# Side-chain edits in a minibinder against KaiB

The starting design is a 94-residue minibinder with four helices, directed against the circadian clock protein KaiB from a Deltaproteobacteria bacterium.

Target sequence: MKPSKNSPATACEPFKFILFVAGQELNSVLAGENLRRLCQEHLPGRHSIEIIDVFQNMEIAFKNNIIITPTLIKVAPDPTVTIFGNLSDSKKLMHVLRP

Starting design: SSEEEEFEDDDDELVDAGVDLPFMKVIIKKVAKKMSKKEAKKLIKLLKKIVKLIIEYLKEEDSKDEAKQEKIKKLLEEEKKKLFKLIYKKLKKQ

A model of the two together, with the target as the first chain:
């Protein structure tokens, strides 16, 4: 108990993101870098990012109707939002972060 | 193959707009092997329409016309549903 503080996260629901990428393709790499940077800047300690490579997970990609990459899905909090592209324009992600 | 070259004219525009193409090309190759020529032409027509909508969506991102953006997004989801219904039907029958 000494190293832990009060659990401030119980009052804040974390953001959960799934990013579908295509291996080491340019825009997939950019999307991952941009997502990590923006989440660290605006959601430090309040986010999780799962990256799914569509070539290694084609069944999951199909179940989620993924045809293009990179594709970002904000899974939590509700509502679910889908964003296409490499996230170079941070305005799209910032809009999703606002209630 | 000349059919694959028909998509290459859009490749640079999609990459410049922030989209990777290799996954879509792999889907086409895997599914077209299990289709007749008529069905493959239908698949390619759907994909060209989807690519055009994606390019349009990404261009409208900067225009700040939210009503147009939402209309394009709805059309894209409708065409994606048609595409995946066709893909699943063919993959399941094998």
């Amino acid at each position: 108990m000494k190293p832990s503080k009060n659990s401030p996260a119980t009052a804040c629901e974390p953001f959960k993101f799934i990013l579908f990428v295509a291996g080491q393709e340019l825009n997939s790499v950019l999307a991952g870098e941009n997502l990590r940077r923006l989440c660290q800047e605006h959601l430090p300690g309040r986010h999780s990012i799962e990256i799914i490579d569509v070539f290694q997970n084609m069944e999951i990609a199909f179940k989620n109707n993924i045809i293009i990459t990179p594709t970002l899905i904000k899974v939590a909090p509700d509502p679910t939002v889908t964003i296409f592209g490499n996230l170079s324009d941070s305005k799209k992600l910032m809009h999703v972060l606002r209630p | 193959s000349s059919e694959e070259e028909e998509f290459e004219d859009d490749d640079d525009e999609l990459v410049d707009a922030g989209v990777d193409l290799p996954f879509m090309k792999v889907i086409i190759k895997k599914v077209a092997k299990k289709m007749s020529k008529k069905e493959a032409k239908k698949l390619i027509k759907l994909l060209k329409k989807i690519v055009k909508l994606i390019i349009e969506y990404l261009k409208e991102e900067d225009s700040k016309d939210e009503a147009k953006q939402e209309k394009i997004k709805k059309l894209l989801e409708e065409e994606k549903k048609k595409l995946f219904k066709l893909i699943y039907k063919k993959l399941k029958k094998q």

The binder's loop at positions 18 to 20 forms backbone hydrogen bonds with target Asn27, Thr69 and Asn86. Its second helix lies against target Phe55, Met58 and Phe62, while its third and fourth cover target Ile67, Ile68 and Phe84. All structures and binding effects here, however believable, are computed rather than measured.

Each mutant is built on the running best and compared with it. Residues belong to the binder unless marked as the target's.

## Glycine 18 to serine

Gly18 shares a backbone hydrogen bond with target Asn86. The calculation shows no preference between the mutant and the start, which remains the running best. Ser18 keeps the bond, suggesting room for a small side chain.

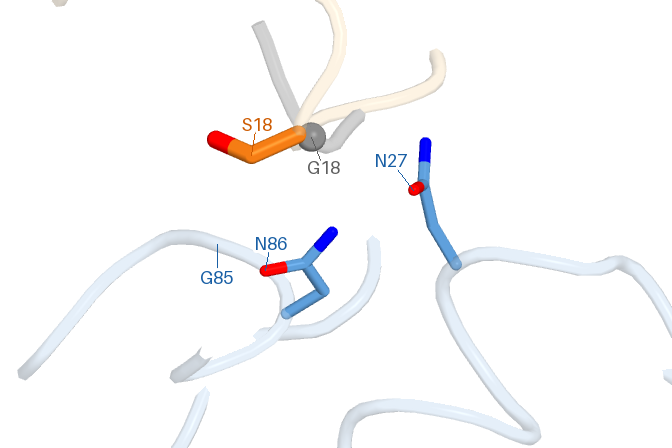
Glycine 18 to serine near target Asn27, Gly85 and Asn86, with the old side chain gray, the new one orange and target residues blue. Each close-up shows one of several predicted models, with close polar atoms joined by dashes; the discussion ignores those that don't recur across predictions.

## Lysine 30 to glutamate and lysine 80 to glutamate

Lys30 rests on target Met58; Lys80 touches target Ile67 and hydrogen-bonds to the backbone of target Asn65. The pair is favored by the calculation and becomes the running best. Glu30 has no lasting contact, and Glu80 keeps only target Ile67. Although Ile50 now reaches that isoleucine too, the contacts offer no clear explanation.

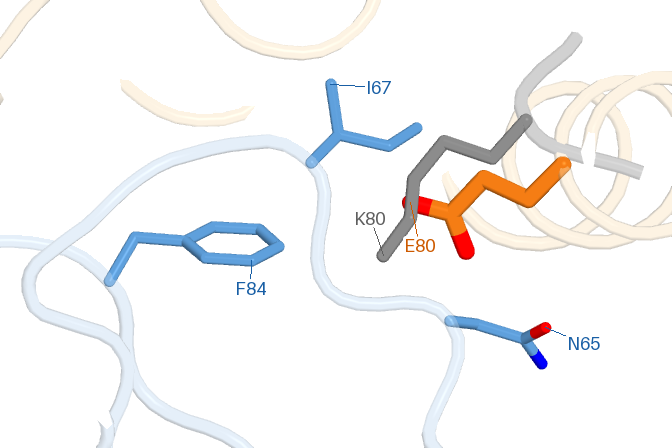
Lysine 80 to glutamate near target Asn65, Ile67 and Phe84.

## Aspartate 20 to threonine and leucine 76 to tyrosine

Asp20 hydrogen-bonds to target Asn27, Ser28 and Thr69, close to the like-charged target Glu25. Leu76 contacts target Phe84. The calculation is indifferent, and neither edit is kept. Of those bonds, Thr20 retains only the backbone link to target Thr69, while Tyr76 still meets the phenylalanine. Relief of repulsion may offset the lost bonds.

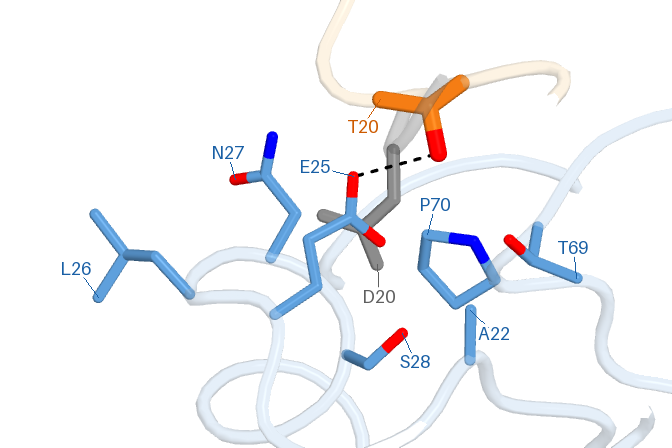
Aspartate 20 to threonine near target Glu25, Asn27, Ser28 and Thr69.

## Phenylalanine 84 to glutamine

The binder's Phe84 lies against the target stretch from Phe62 to Ile67. This edit is neither favored nor disfavored, so the running best stands. Gln84 hydrogen-bonds to target Asn65 and the backbone of target Phe62, apparently an even trade for the ring's packing.

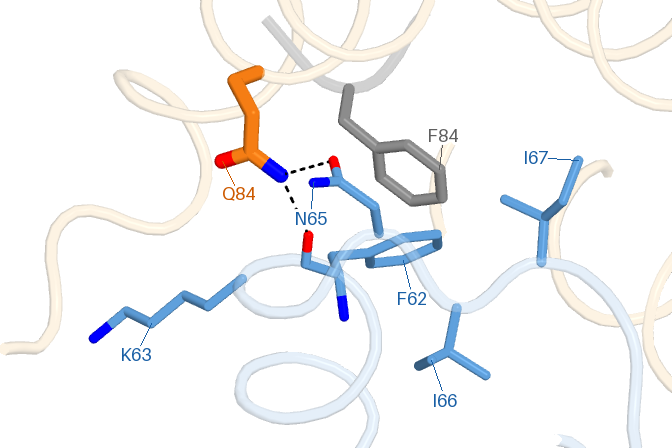
Phenylalanine 84 to glutamine near target Phe62, Asn65 and Ile67.

## Valine 15 to alanine and proline 22 to alanine

Val15 grazes target Asn27, and Pro22 sits against target Glu25. The calculation favors this mutant, and both edits are carried forward. The alanines make little contact, but Val19 gains target Phe84 and Met24 regains target Ile67. Trimming the loop's flanks may let it settle differently.

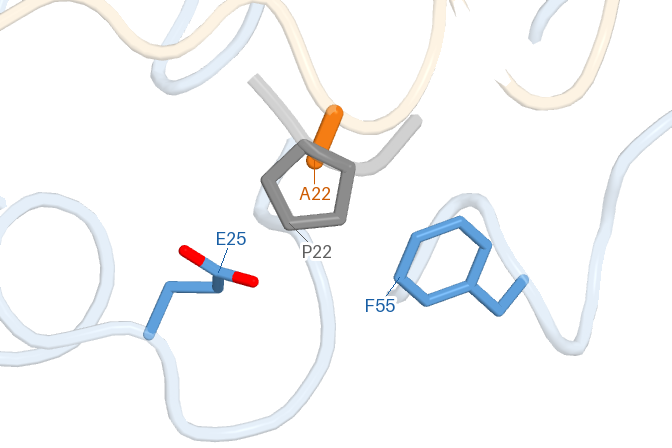
Proline 22 to alanine near target Glu25 and Phe55.

## Phenylalanine 84 to methionine and tyrosine 88 to lysine

Both rings touch target Phe62, and the binder's Phe84 also meets target Asn65 and Ile67. The outcome is essentially unchanged, and the mutant is set aside. Met84 preserves all three contacts, while Lys88 lies along target Phe62 and hydrogen-bonds to its backbone. Long, flexible chains can seemingly replace these rings.

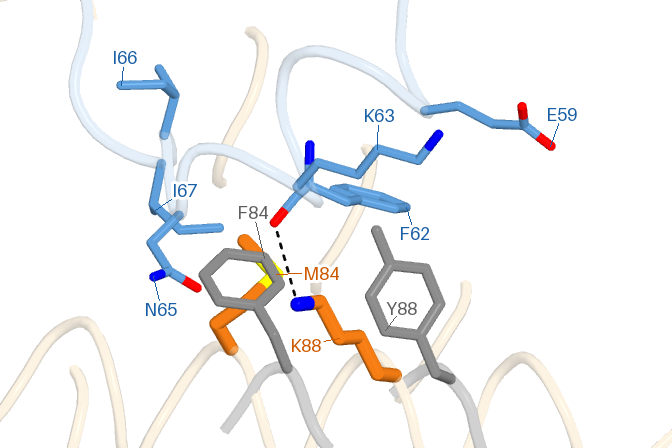
Phenylalanine 84 to methionine and tyrosine 88 to lysine near target Phe62, Asn65 and Ile67.

## Phenylalanine 23 to leucine and leucine 83 to tyrosine

Phe23 nestles among target Val54, Phe55, Met58, Ala61, Phe62, Ile66 and Ile67; Leu83 touches the last of these. The combination is disfavored and dropped. Leu23 no longer reaches target Ala61 or Phe62, and Tyr83 stays on target Ile67. An underfilled pocket or a hydroxyl in nonpolar surroundings could be responsible.

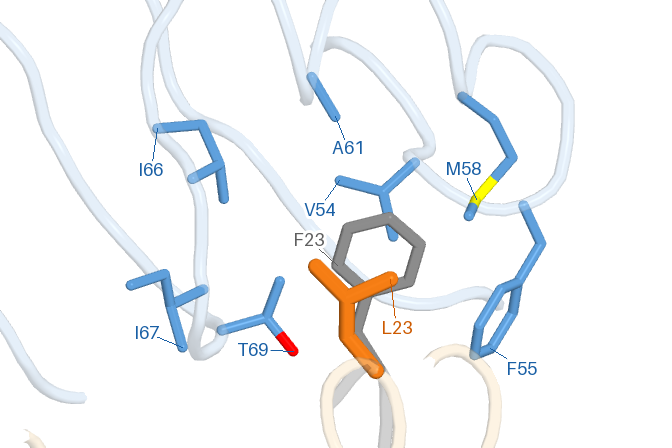
Phenylalanine 23 to leucine near target Val54, Phe55, Met58 and Ala61.

## Valine 19 to tyrosine

Val19 fits against target Ile68 and Phe84. The calculation strongly disfavors the edit. Tyr19 keeps both partners and adds target Gly85, but Asp20's hydrogen bonds rearrange and Ile54 loses target Phe84. The ring is probably too bulky for this site.

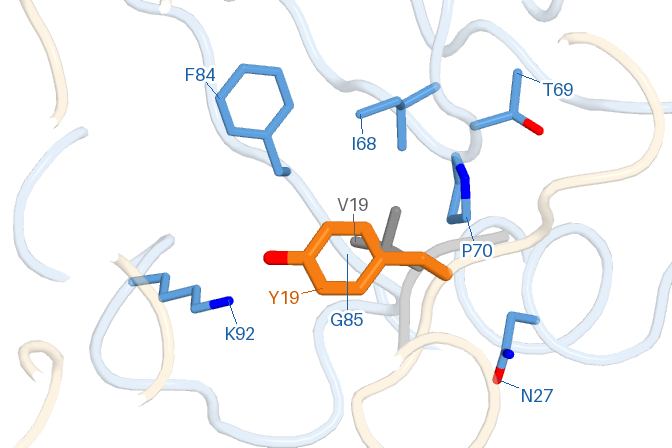
Valine 19 to tyrosine near target Ile68, Phe84 and Gly85.

## Alanine 22 to tyrosine and methionine 24 to tyrosine

Ala22 only brushes target Glu25 and Phe55, whereas Met24 meets target Ile67 through both packing and a backbone hydrogen bond. This mutant is heavily disfavored. Tyr22 presses on both its neighbors, and Tyr24 retains the packing without the bond. Two large rings may prevent close backbone approach.

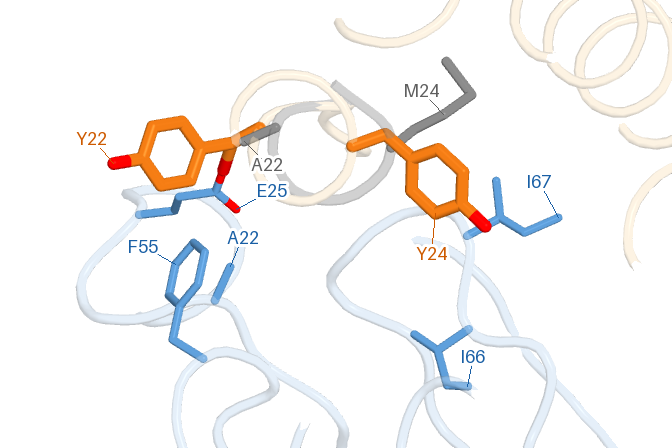
Alanine 22 to tyrosine and methionine 24 to tyrosine near target Glu25, Phe55 and Ile67.

## Isoleucine 50 to tryptophan and glutamate 80 to valine

Ile50 contacts target Ile67, and Glu80 now lies by target Asn65. The calculation rates the mutant about level with the running best, which stays. Trp50 adds target Ile68 and Val80 adds target Ile67, while Ile87 loses target Phe62. Extra nonpolar coverage here seems to bring little.

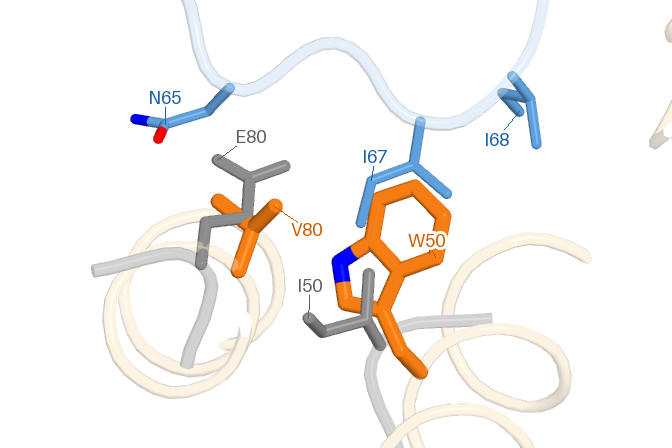
Isoleucine 50 to tryptophan and glutamate 80 to valine near target Asn65, Ile67 and Ile68.

## Isoleucine 50 to methionine and glutamate 80 to glutamine

The same residues, on target Ile67 and Asn65 respectively, receive flexible replacements. No preference emerges, and neither is retained. Met50 spans target Ile67 and Ile68, and Gln80 shifts to target Ile68 and Phe84. Both positions appear tolerant, with no evident need for a negative charge at 80.

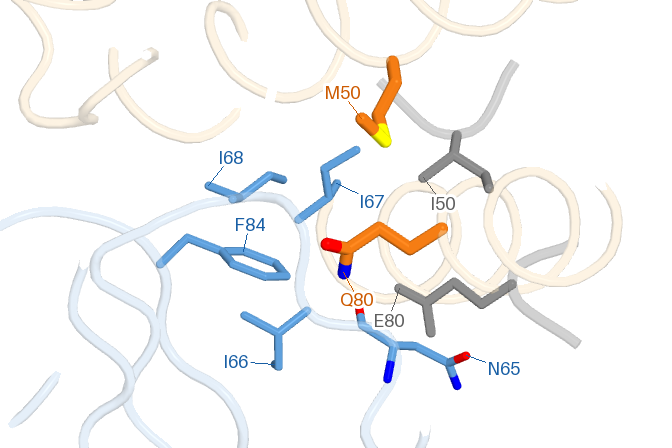
Isoleucine 50 to methionine and glutamate 80 to glutamine near target Asn65, Ile67, Ile68 and Phe84.

## Valine 19 to alanine and aspartate 20 to leucine

Val19 leans on target Ile68 and Phe84, while Asp20 hydrogen-bonds to target Asn27 and Thr69. The pair is strongly disfavored by the calculation, which finds no reliable placement for the binder. New contacts cannot be assigned, but losing nonpolar bulk and a polar side chain together plausibly unseats the loop.

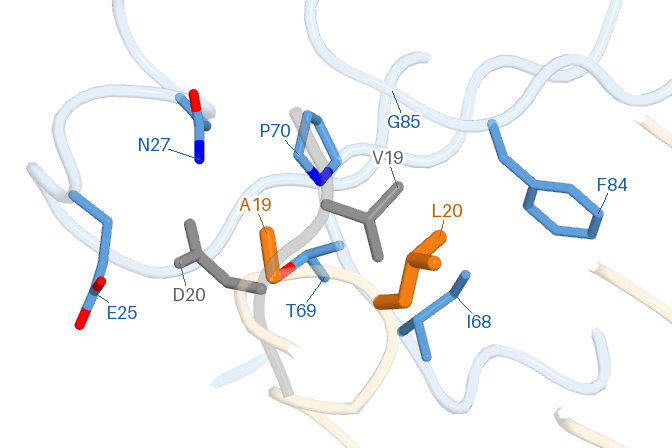
Valine 19 to alanine and aspartate 20 to leucine, overlaid on the earlier design's pose, near target Asn27, Ile68, Thr69 and Phe84.

## Leucine 83 to phenylalanine

Leu83 has a single partner, target Ile67. The calculation strongly favors the edit, making this mutant the running best. Phe83 keeps that partner, and Leu47 now touches it too. The ring probably completes a nonpolar enclosure around the isoleucine, without the hydroxyl that tyrosine brings.

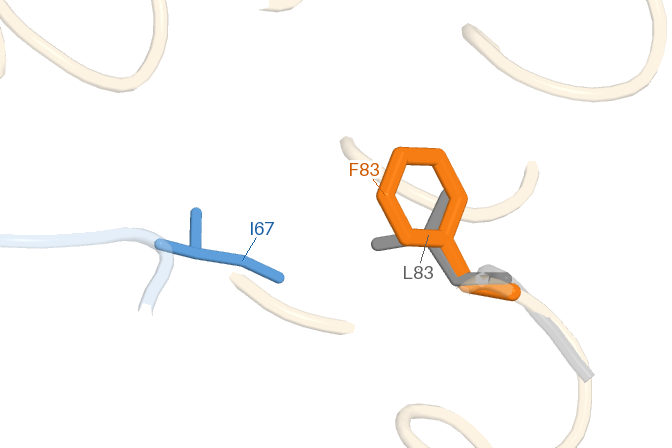
Leucine 83 to phenylalanine beside target Ile67.

## Glycine 18 to asparagine and aspartate 20 to tyrosine

Gly18 bonds to the backbone of target Asn86, and Asp20 to target Asn27 and Thr69. Together the edits are disfavored. Asn18 loses steady contact, while Tyr20 gives up the bond to target Asn27 and reaches target Ile68 and Pro70. Val19 leaves target Ile68, suggesting a displaced loop.

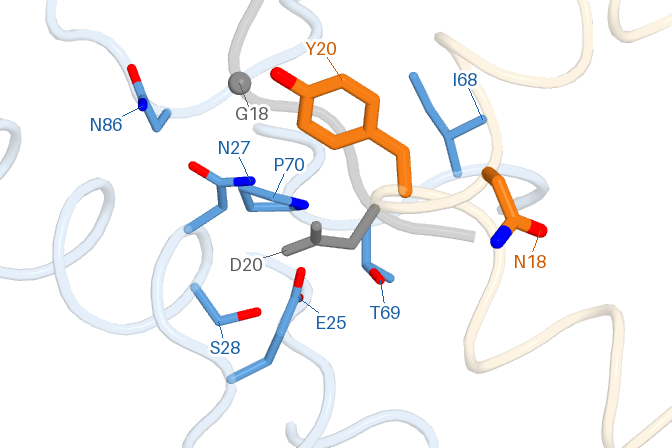
Glycine 18 to asparagine and aspartate 20 to tyrosine near target Asn27, Ile68, Pro70 and Asn86.

## Leucine 21 to phenylalanine and phenylalanine 83 to methionine

Leu21 makes glancing contact with target Ile68, and Phe83 covers target Ile67. The calculation disfavors this mutant. Both new side chains touch target Ile67, but Met24 loses its backbone bond there. A ring at 21 apparently cannot replace one at 83, though either edit could carry the cost.

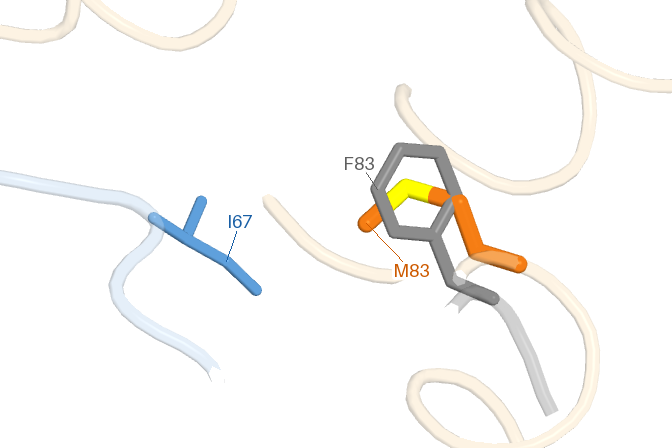
Phenylalanine 83 to methionine beside target Ile67.

## Glycine 18 to valine and isoleucine 54 to valine

Gly18 supplies the backbone link to target Asn86, while Ile54 bridges target Ile68 and Phe84. The result is sharply disfavored. Val18 touches target Gly85 and Asn86 without the hydrogen bond, and Val54 keeps only target Ile68. Branching may strain the loop, and the shorter chain at 54 may leave a gap.

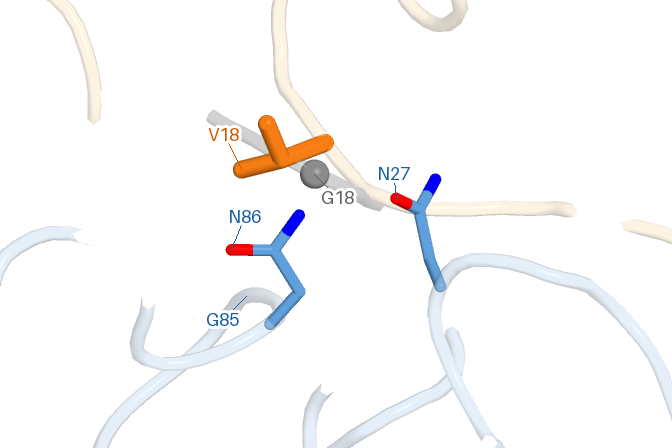
Glycine 18 to valine near target Asn27, Gly85 and Asn86.

## Leucine 58 to histidine and leucine 76 to glutamate

Both leucines lie against target Phe84. Their replacement is strongly disfavored by the calculation. His58 leaves the ring and only skims target Lys92, Glu76 stays against the ring, and Tyr57 loses contact with it. Polar groups likely make poor cover for this aromatic surface.

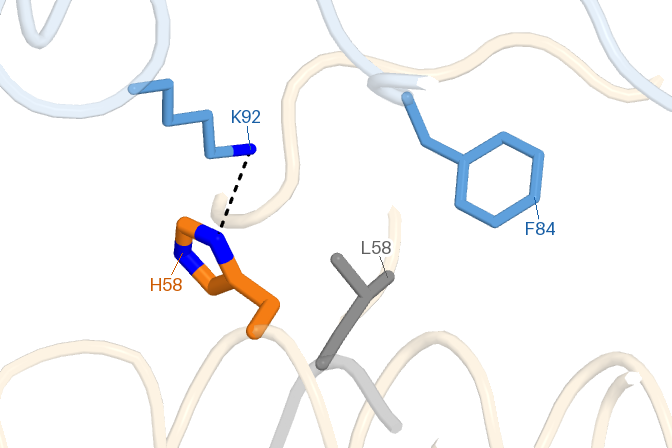
Leucine 58 to histidine near target Phe84 and Lys92.

## Aspartate 20 to glutamate and phenylalanine 84 to methionine

Asp20 hydrogen-bonds to target Asn27 and Thr69 beside target Glu25; the binder's Phe84 touches target Phe62, Asn65 and Ile67. The calculation favors the pair, which becomes the running best. Both replacements preserve these contacts, while Val19 gains target Thr69, and Leu21 and Ile54 gain target Ile67. A longer acid may seat the loop better, but neither edit is tested alone.

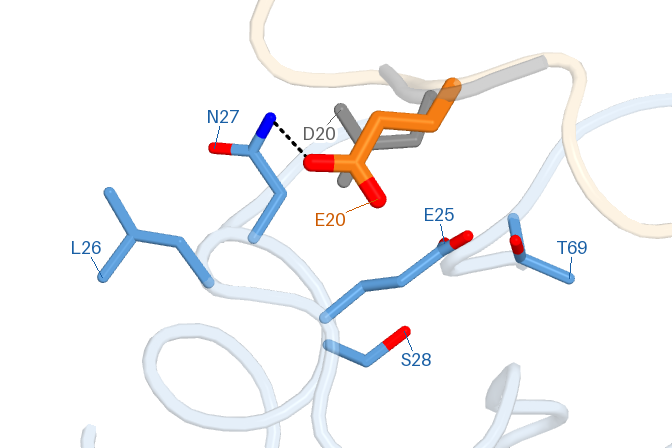
Aspartate 20 to glutamate near target Glu25, Asn27 and Thr69.

## Glutamate 20 to glutamine and phenylalanine 83 to tyrosine

Glu20 bonds to target Asn27 and Thr69, and Phe83 rests on target Ile67. This mutant is strongly disfavored and discarded. Gln20 switches to the backbone of target Asn27, and Tyr83 remains on target Ile67, which Leu21 and Ile54 no longer touch. Both mutants containing Tyr83 fare poorly, casting suspicion on its hydroxyl without isolating it.

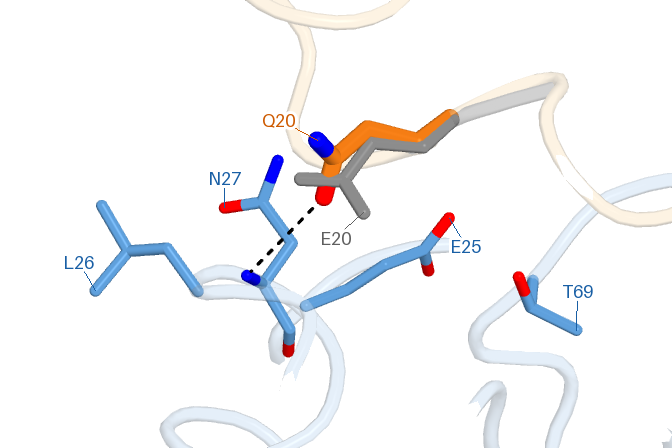
Glutamate 20 to glutamine near target Glu25, Asn27 and Thr69.

## The final design and what the predictions favor

The overall best carries Ala15, Glu20, Ala22, Glu30, Glu80, Phe83 and Met84. It is strongly favored over the start, with a confidently predicted interface.

Final design: SSEEEEFEDDDDELADAGVELAFMKVIIKEVAKKMSKKEAKKLIKLLKKIVKLIIEYLKEEDSKDEAKQEKIKKLLEEEEKKFMKLIYKKLKKQ

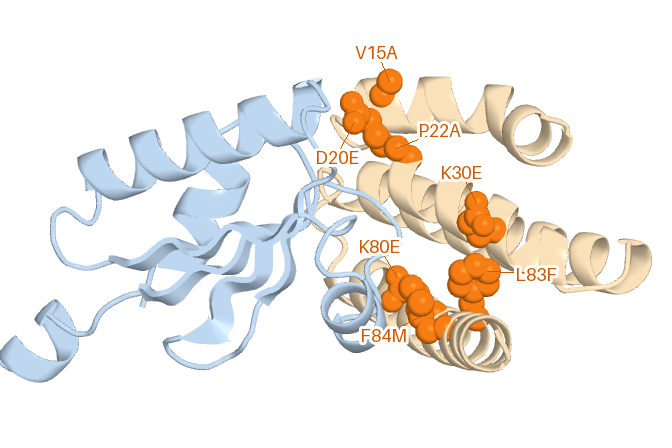
The final complex, with the target pale blue, the binder pale orange and side chains that differ from the start shown as orange spheres.

The predictions favor nonpolar cover for three target regions. Target Ile67 is best served by phenylalanine at 83, the clearest single gain. The pocket around target Phe55, Met58 and Phe62 holds Phe23. Target Ile68 and Phe84 suit Val19, Ile54 and the leucines at 58 and 76. At the margins, Glu61 and Lys92 form salt bridges with target Lys92 and Glu59, respectively.

In the loop, the predictions favor glycine or serine at 18, preserving the bond to target Asn86, and glutamate at 20, despite the nearby target Glu25. Positions 50, 80 and 84 accept varied chemistry.

Tyrosine at 19 is the clearest thing to avoid. Paired edits also caution against larger residues at 18, leucine or tyrosine at 20, rings at 22 and 24, tyrosine at 83 and polar groups at 58 and 76.